The target was the DNA damage-inducible protein DinB from Flavobacteriales. Its site combined a helical surface bearing charged and polar side chains with a neighbouring loop rich in hydrophobic ones.

Target sequence: MKTNAFFKDAFEYTYYFNQQLIQLFEKNNQLIPEKSIQLLNHLINAQEIWNERILERKPAVSVWEIRLFENLKNYNETNYTNSLSILNSTELSRKIEYKNSAGTVFTNLVQDIIFHIINHATYHRAQIATNLKENGIEPINTDYIFYKRK

The starting design was a 63-residue minibinder with two helices joined by a long loop: QPPDMSIRERHRTMLEMQAQYRARYGAAFDRNADDDAGGDDDPNPLDRAFMREALAFLAPYRR

The two are predicted to dock like this:
């Protein structure tokens, strides 16, 4: 379907720039501020949690949890694979019921959840870019339209 | 003057500090950290306290 092809491309964009950002952190090593560390873990964890909610599995990570840096590329790759699996196995109009930590029940379409994953990651990459710039590190240009011009 | 710490070492230290907070505060730490529904990205007070302590401890090692 055309809509699935759009989301597949958007997940590829998200995967690509998350991997580029992890590489930037490694290159700038001891210069990376702790806020950027927190946000990078957060956006990766959030995608994992949302994928697990769609797949009706219990997430293995807390959304603000700090994990080992050397594992972040693998977590990002697993997230990408799982998001593509969702596109291949789940109707976008399917409703997902889930609870927040307070026990409140919510229901959302798969389509809205997967858009949230993409949008949320982009939002936090922008926050990271600002934090890096404030600390003298040149951020990556992650504008979607420039990615499409490749 | 403490030596500089790599990104890997700082992640590990943050993970260890976070584990100490989780051990001390239990479910209160994890419950609020999992909440996507309220202010969607607003860390709970315990996460903010952890991050403030991590920043203060690690800042001298960053450069």
């Amino acid at each position: 379907m055309k809509t699935n092809a759009f989301f597949k491309d958007a997940f590829e964009y998200t995967y690509y720039f998350n991997q580029q950002l992890i590489q930037l952190f490694e290159k700038n090593n001891q210069l990376i501020p702790e806020k950027s560390i927190q946000l990078l873990n957060h956006l990766i964890n959030a995608q994992e949690i949302w994928n697990e909610r769609i797949l009706e599995r219990k997430p293995a990570v807390s959304v603000w949890e700090i994990r080992l840096f050397e594992n972040l590329k693998n977590y990002n790759e697993t997230n990408y694979t799982n998001s593509l699996s969702i596109l291949n196995s789940t109707e976008l109009s399917r409703k997902i019921e889930y609870k927040n930590s307070a026990g409140t029940v919510f229901t959302n379409l798969v389509q809205d959840i997967i858009f949230h994953i993409i949008n949320h990651a982009t939002y936090h990459r922008a926050q990271i870019a600002t934090n890096l710039k404030e600390n003298g590190i040149e951020p990556i240009n992650t504008d979607y339209i420039f990615y499409k011009r490749k | 003057q403490p030596p500089d710490m790599s990104i890997r070492e700082r992640h590990r230290t943050m993970l260890e500090m976070q584990a100490q907070y989780r051990a001390r505060y239990g479910a209160a730490f994890d419950r609020n950290a999992d909440d996507d529904a309220g202010g969607d990205d607003d860390p709970n007070p315990l996460d903010r306290a952890f991050m403030r302590e991590a920043l203060a401890f690690l800042a001298p090692y960053r450069r």

All structures and changes in binding described here were predicted by computation rather than measured. Each variant was built on the running best, initially the starting design, and compared with it. Edits always refer to the binder.

Leu55Arg, in the second helix, ranked far better and became the running best. Both side chains lay against target Glu34, and although arginine formed no steady salt bridge, its positive charge plausibly suited this acidic neighbour. Elsewhere, binder Ile7 and Leu15 gained contact with target Phe25 and Ile66, respectively.

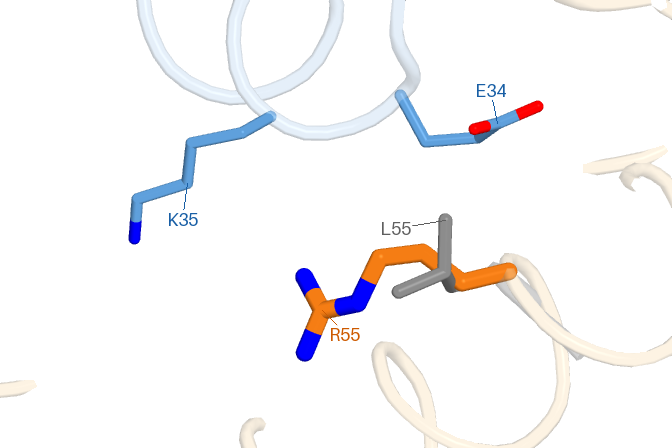
Leu55Arg beside target Glu34 and Lys35, with the old side chain gray, the new one orange and target residues blue. Throughout, dashed lines are the polar contacts of just the one model drawn; only those that persist from model to model count as bonds in the text.

His11Thr, in the first helix, left the ranking about the same and was not kept. Histidine had touched target Ile37 and Phe69 and hydrogen-bonded to Asn41, whereas the shorter threonine met only Leu68 and Phe69. A new salt bridge from binder Arg22 to target Glu65 may have offset the loss.

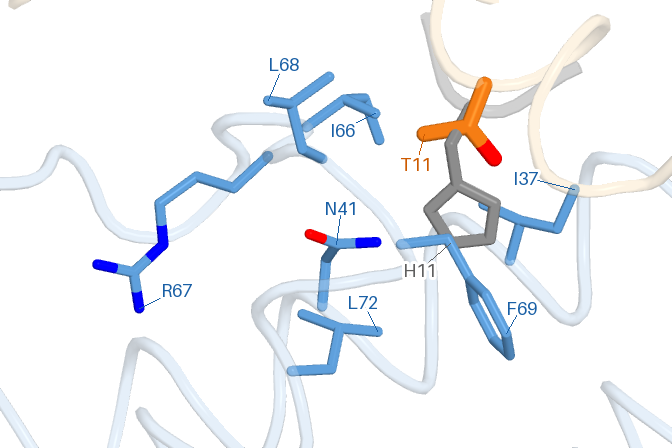
His11Thr among target Ile37, Asn41, Leu68 and Phe69.

Leu15Val with Asp36Ala made little difference to the ranking, and neither was retained. In the first helix, valine reached target Ile66, Arg67 and Leu68 just as leucine had. In the long loop, alanine gave up the aspartate's contact with target Trp50.

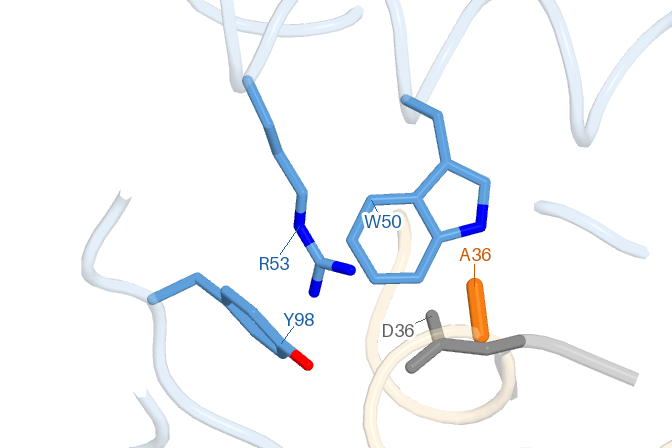
Asp36Ala near target Trp50, Arg53 and Tyr98.

With Arg55Phe and Leu58Lys, the modelled interface deteriorated sharply, and the pair was discarded. Both original second-helix residues had rested against target Glu34. The variant could not be placed reliably on the target, so its contacts are unknown. Losing the charge at position 55 or the hydrophobic side chain at 58 could each have contributed.

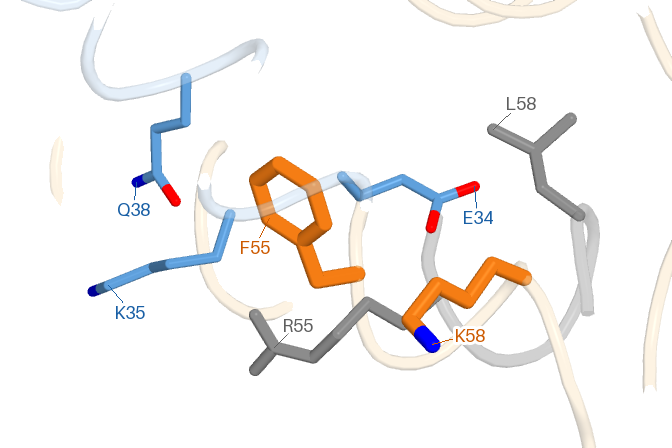
Arg55Phe and Leu58Lys with target Glu34, Lys35 and Gln38.

His11Tyr with Arg55Glu ranked worse and was set aside. Tyrosine preserved the histidine's contacts, including the hydrogen bond to target Asn41, and also reached Ile66, Leu68 and Leu72. Binder Glu55, however, scarcely met target Glu34. Repulsion between these acids is a reasonable explanation, though the paired edits leave the cause open.

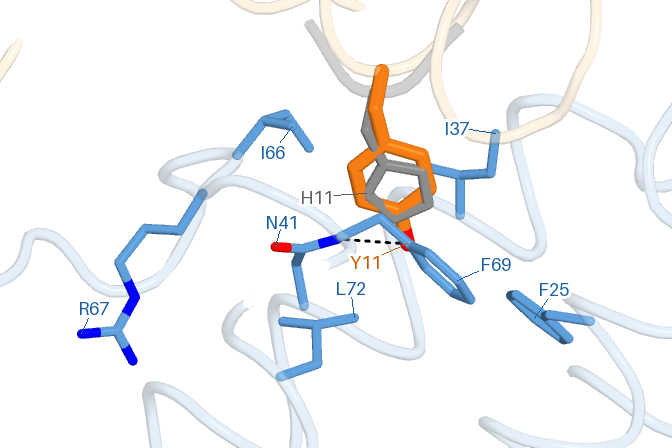
His11Tyr among target Ile37, Asn41, Ile66, Phe69 and Leu72.

Asp41Gly with Arg62Glu was expected to hurt binding greatly, so the running best stood. Glycine removed the long loop's salt bridge to target Lys35 and only grazed Trp64. Near the binder's C-terminus, arginine had lain against target Leu31 and Pro33 and hydrogen-bonded to Asn135. Glutamate lost these contacts and again brought a negative charge close to target Glu34. Either edit could have been costly.

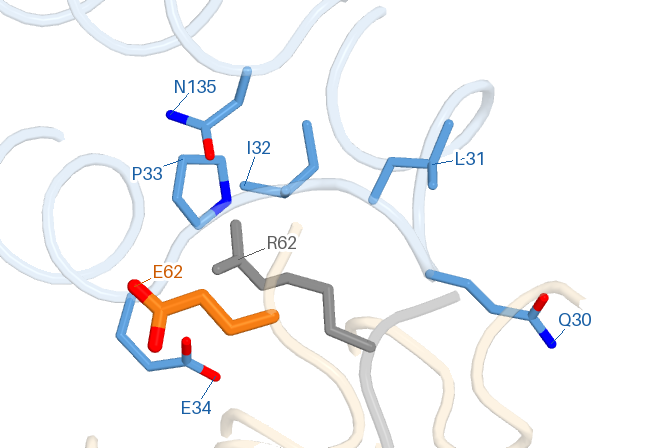
Arg62Glu near target Leu31, Pro33, Glu34 and Asn135.

Ser6Asn, just before the first helix, ranked about level and was not adopted. Asparagine made fuller contact with target Asn29 than serine had, but binder Ile7 lost its backbone hydrogen bond to that residue, perhaps cancelling any benefit.

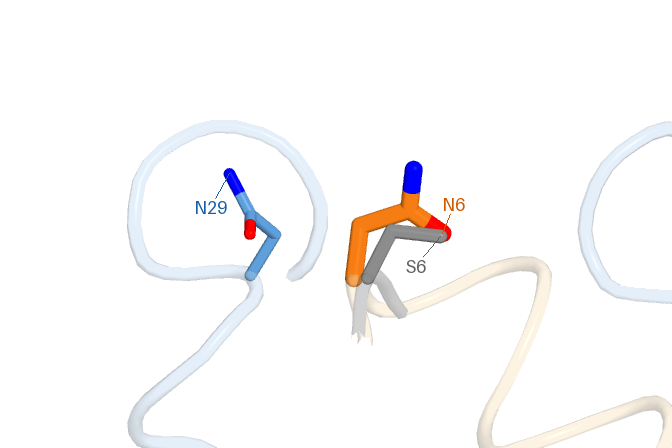
Ser6Asn beside target Asn29.

Asn32Tyr, in the long loop, had no clear effect on the ranking and was dropped. The asparagine's backbone had hydrogen-bonded to target Ser101, while tyrosine found no lasting partner. Contact with target Trp50 passed from binder Asp36 to Ala37, suggesting a loop able to rearrange at little cost.

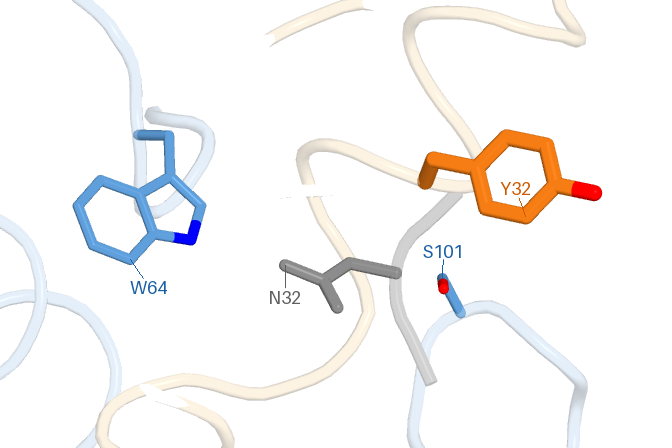
Asn32Tyr with target Trp64 and Ser101.

Gln18Ile with Ala37Leu ranked far worse and was rejected. From the first helix, glutamine had lain against target Glu65 and Ile66 and hydrogen-bonded to the backbone of Trp64 and Ile66, which an isoleucine side chain cannot do. The loop alanine had skimmed target His42, Trp64 and His120, where leucine might be crowded. With no dependable model of the new complex, both explanations remained tentative.

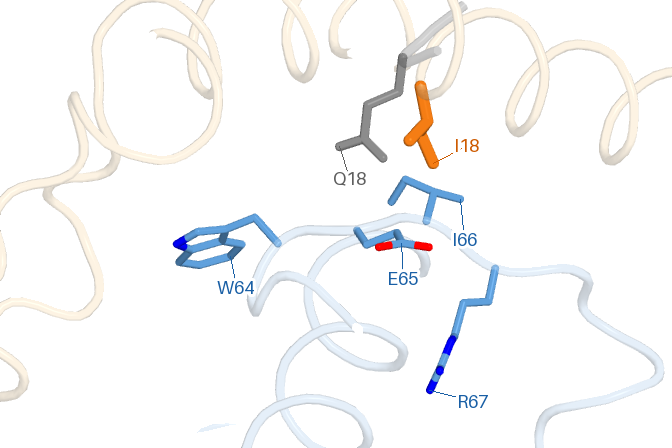
Gln18Ile, laid onto the earlier design's pose, beside target Trp64, Glu65, Ile66 and Arg67.

With Asp4Pro and Leu15Val, the modelled interface improved, and both edits entered the running best. Near the N-terminus, proline touched target Gln30 as aspartate had, while valine kept the contacts with target Ile66, Arg67 and Leu68. Binder Ile7 and Arg10 gained hydrogen bonds to the backbone of target Asn29. Proline may have steadied this end of the binder, since Leu15Val had earlier belonged to a neutral pair, but neither edit was tested alone.

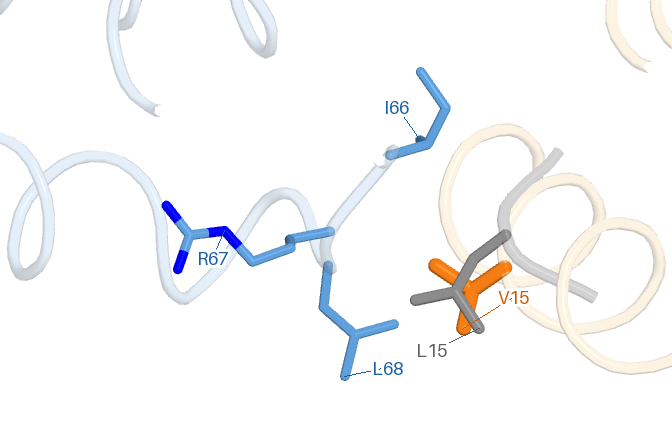
Leu15Val beside target Ile66, Arg67 and Leu68.

Arg31Ala with Ala37Gly ranked much the same and was not carried forward. Binder Ala31 made a backbone hydrogen bond to target Ser101, which arginine had only brushed. Binder Gly37 kept the alanine's backbone bond to target His120 and also bonded to His116. These extra bonds from the long loop brought no evident net gain.

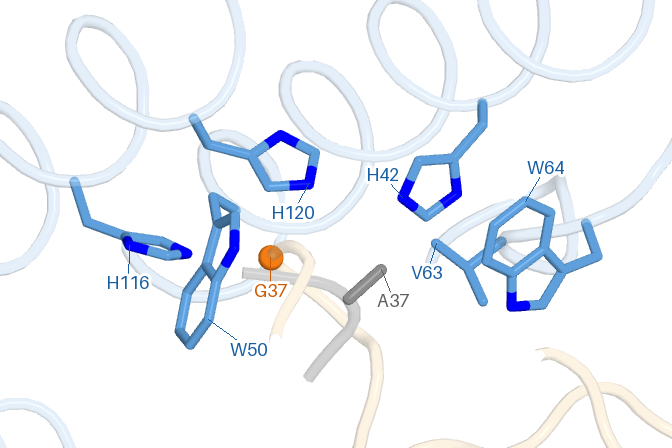
Ala37Gly near target His42, Trp64, His116 and His120.

Ser6Thr was expected neither to help nor to hurt, and serine stayed. Like asparagine before it, threonine settled against target Asn29, which serine hardly reached. Fuller contact at this position appeared to count for little.

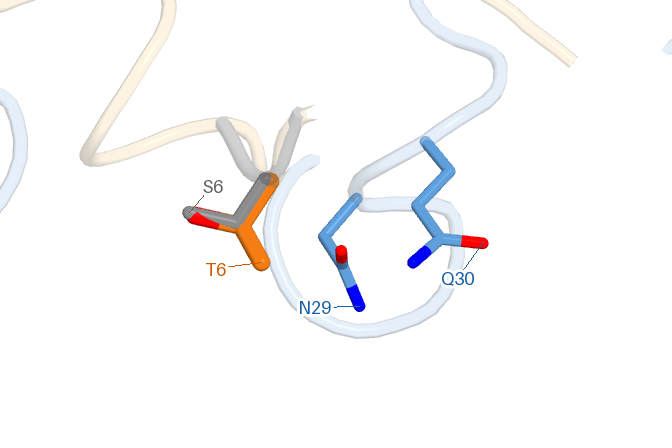
Ser6Thr beside target Asn29 and Gln30.

Asp42Pro, in the long loop, ranked better and joined the running best. Aspartate had lacked a steady partner, whereas proline lay against target Trp64, taking over from binder Pro43. Binder Asp40 gained a backbone hydrogen bond to target Lys35, and binder Asp41 a salt bridge to it. Proline's nonpolar ring suits an aromatic surface, and its rigidity may also have positioned its neighbours.

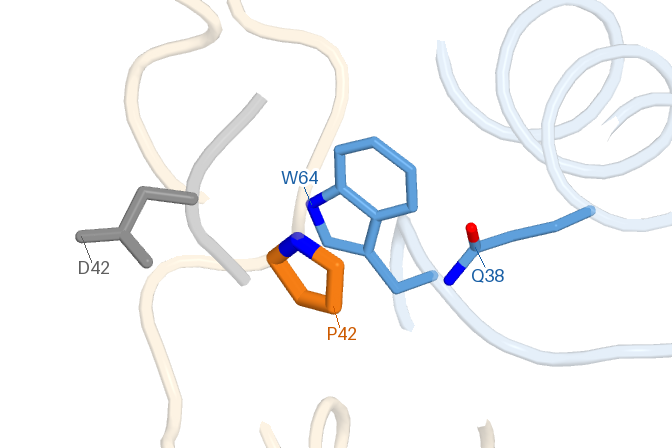
Asp42Pro near target Gln38 and Trp64, with the old binder laid onto the new pose.

Asp36Gln left the ranking essentially unchanged and was passed over. This loop aspartate had only fleeting contact with target His42 and His116, and glutamine held no steady contact, so little seemed to be at stake.

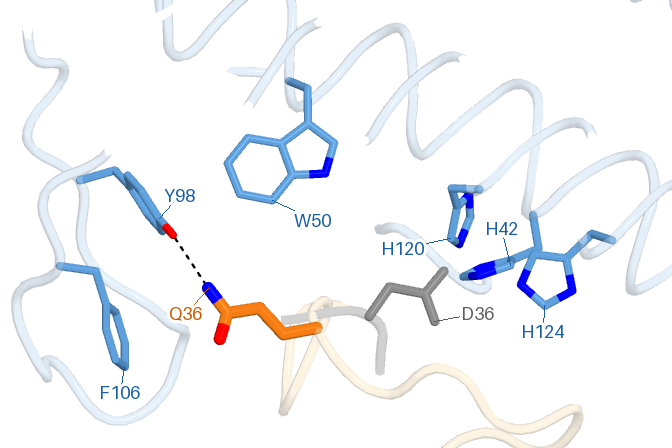
Asp36Gln with target His42, Trp50, Tyr98 and His120.

Met5Val, near the N-terminus, ranked worse, so methionine remained. It had merely grazed target Asn29 and Gln30, and valine grazed only Gln30, so direct contacts explained little. The backbone hydrogen bond between binder Ile7 and target Asn29 disappeared, hinting that the branched valine altered the local conformation.

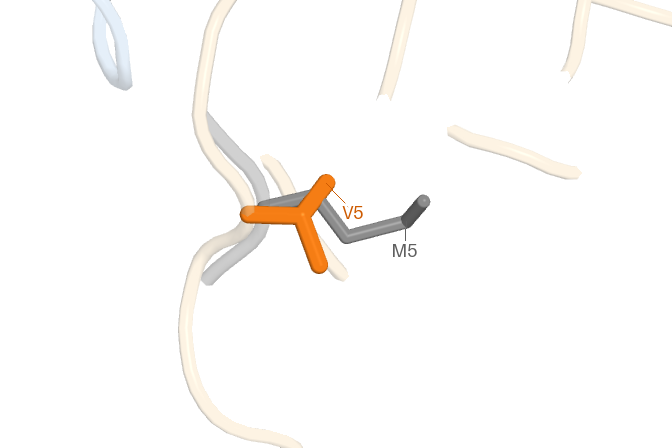
Met5Val, with no target residue close enough to be drawn.

Arg10Val, in the first helix, ranked on a par with the running best and was not kept. Arginine had formed a salt bridge with target Glu34 and hydrogen bonds to the backbone of Asn29 and Ile32, while valine only brushed Leu31 and Ile37. Binder Arg55 now formed a salt bridge with target Glu34, possibly compensating.

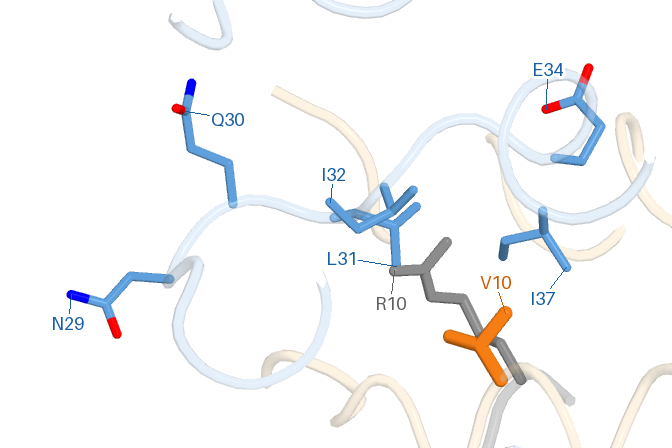
Arg10Val near target Asn29, Leu31, Ile32, Glu34 and Ile37.

With Ile7Glu and Asp34Glu, the modelled interface deteriorated, and both were discarded. In the first helix, isoleucine had nestled among target Asn29, Ile32, Ile37 and Phe69. Glutamate packed against only Ile32 and Phe69, bringing a charge to a largely hydrophobic patch. The loop edit lost the aspartate's hydrogen bonds to target Ser101, and binder His11 lost its bond to target Asn41. The cost could not be assigned to one edit.

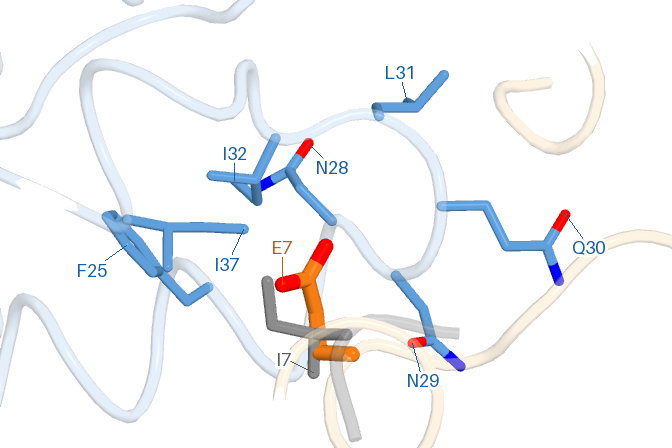
Ile7Glu among target Phe25, Asn29, Ile32 and Ile37.

Asp41Lys with Pro43Val produced no appreciable shift in ranking and was not retained. Lysine forfeited the salt bridge to target Lys35, and valine lost the proline's faint contact with target Trp64. New contacts from binder Met51 to target Gln38 and Trp64 may have balanced these loop changes.

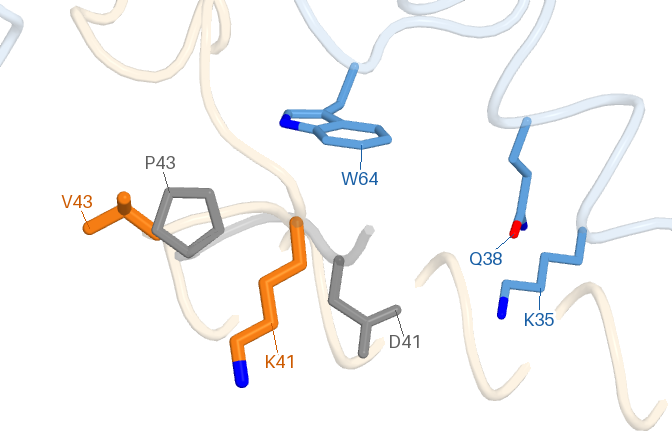
Asp41Lys and Pro43Val near target Lys35, Gln38 and Trp64.

Arg63Val, at the C-terminus, ranked about the same, leaving the running best in place. Both residues lay against target Gln30 and Leu31 and bonded backbone to backbone with Gln30, an interaction that needs no particular side chain.

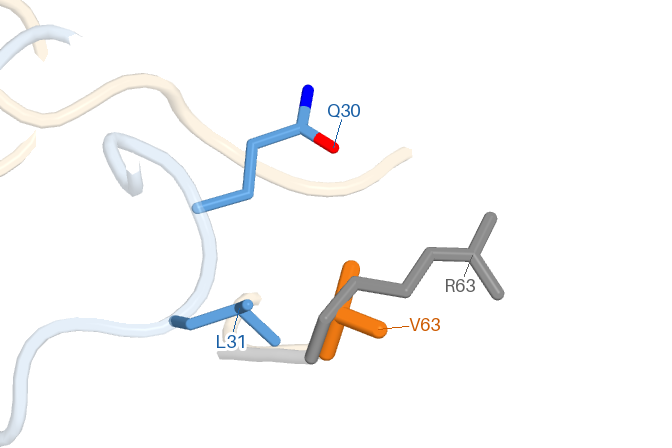
Arg63Val beside target Gln30 and Leu31.

The best design overall carried Asp4Pro, Leu15Val, Asp42Pro and Leu55Arg. It ranked far better than the start, and its interface was predicted with confidence.

Final sequence: QPPPMSIRERHRTMVEMQAQYRARYGAAFDRNADDDAGGDDPPNPLDRAFMREARAFLAPYRR

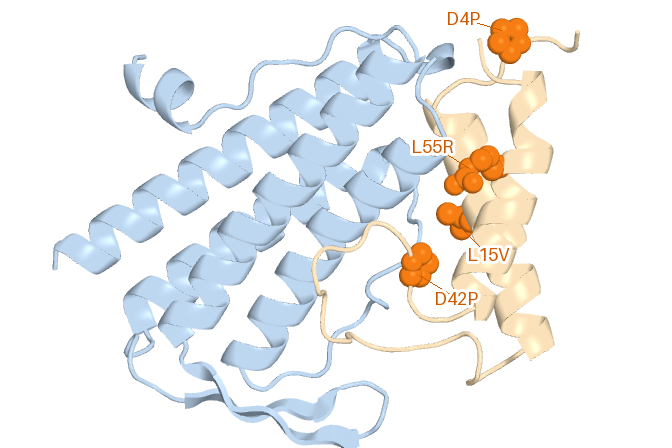
The final complex, with the target pale blue, the binder pale orange and side chains that differ from the start as orange spheres.

The predictions favored a binder whose first helix covered the target's hydrophobic patch of Ile32, Ile37, Ile66, Leu68 and Phe69. Binder Ile7, Met14 and Val15 supplied nonpolar surface, while His11 and Gln18 added hydrogen bonds, although position 11 tolerated threonine. Binder Arg8, Arg12 and Arg22 paired with surrounding target glutamates, and binder Phe50, Met51 and Leu58 extended the packing from the second helix.

They also favored positive charge around target Glu34, most clearly arginine at binder position 55, with Arg10 and Arg62 providing the final salt bridges. Proline was preferred at binder position 42, against target Trp64, and perhaps at position 4, while methionine outranked valine at 5. Much of the long loop tolerated change. The choices to avoid, each inferred from paired edits, were acids at binder positions 7, 55 and 62, and replacements that removed the hydrogen bonding of Gln18 or the hydrophobic side chain of Leu58.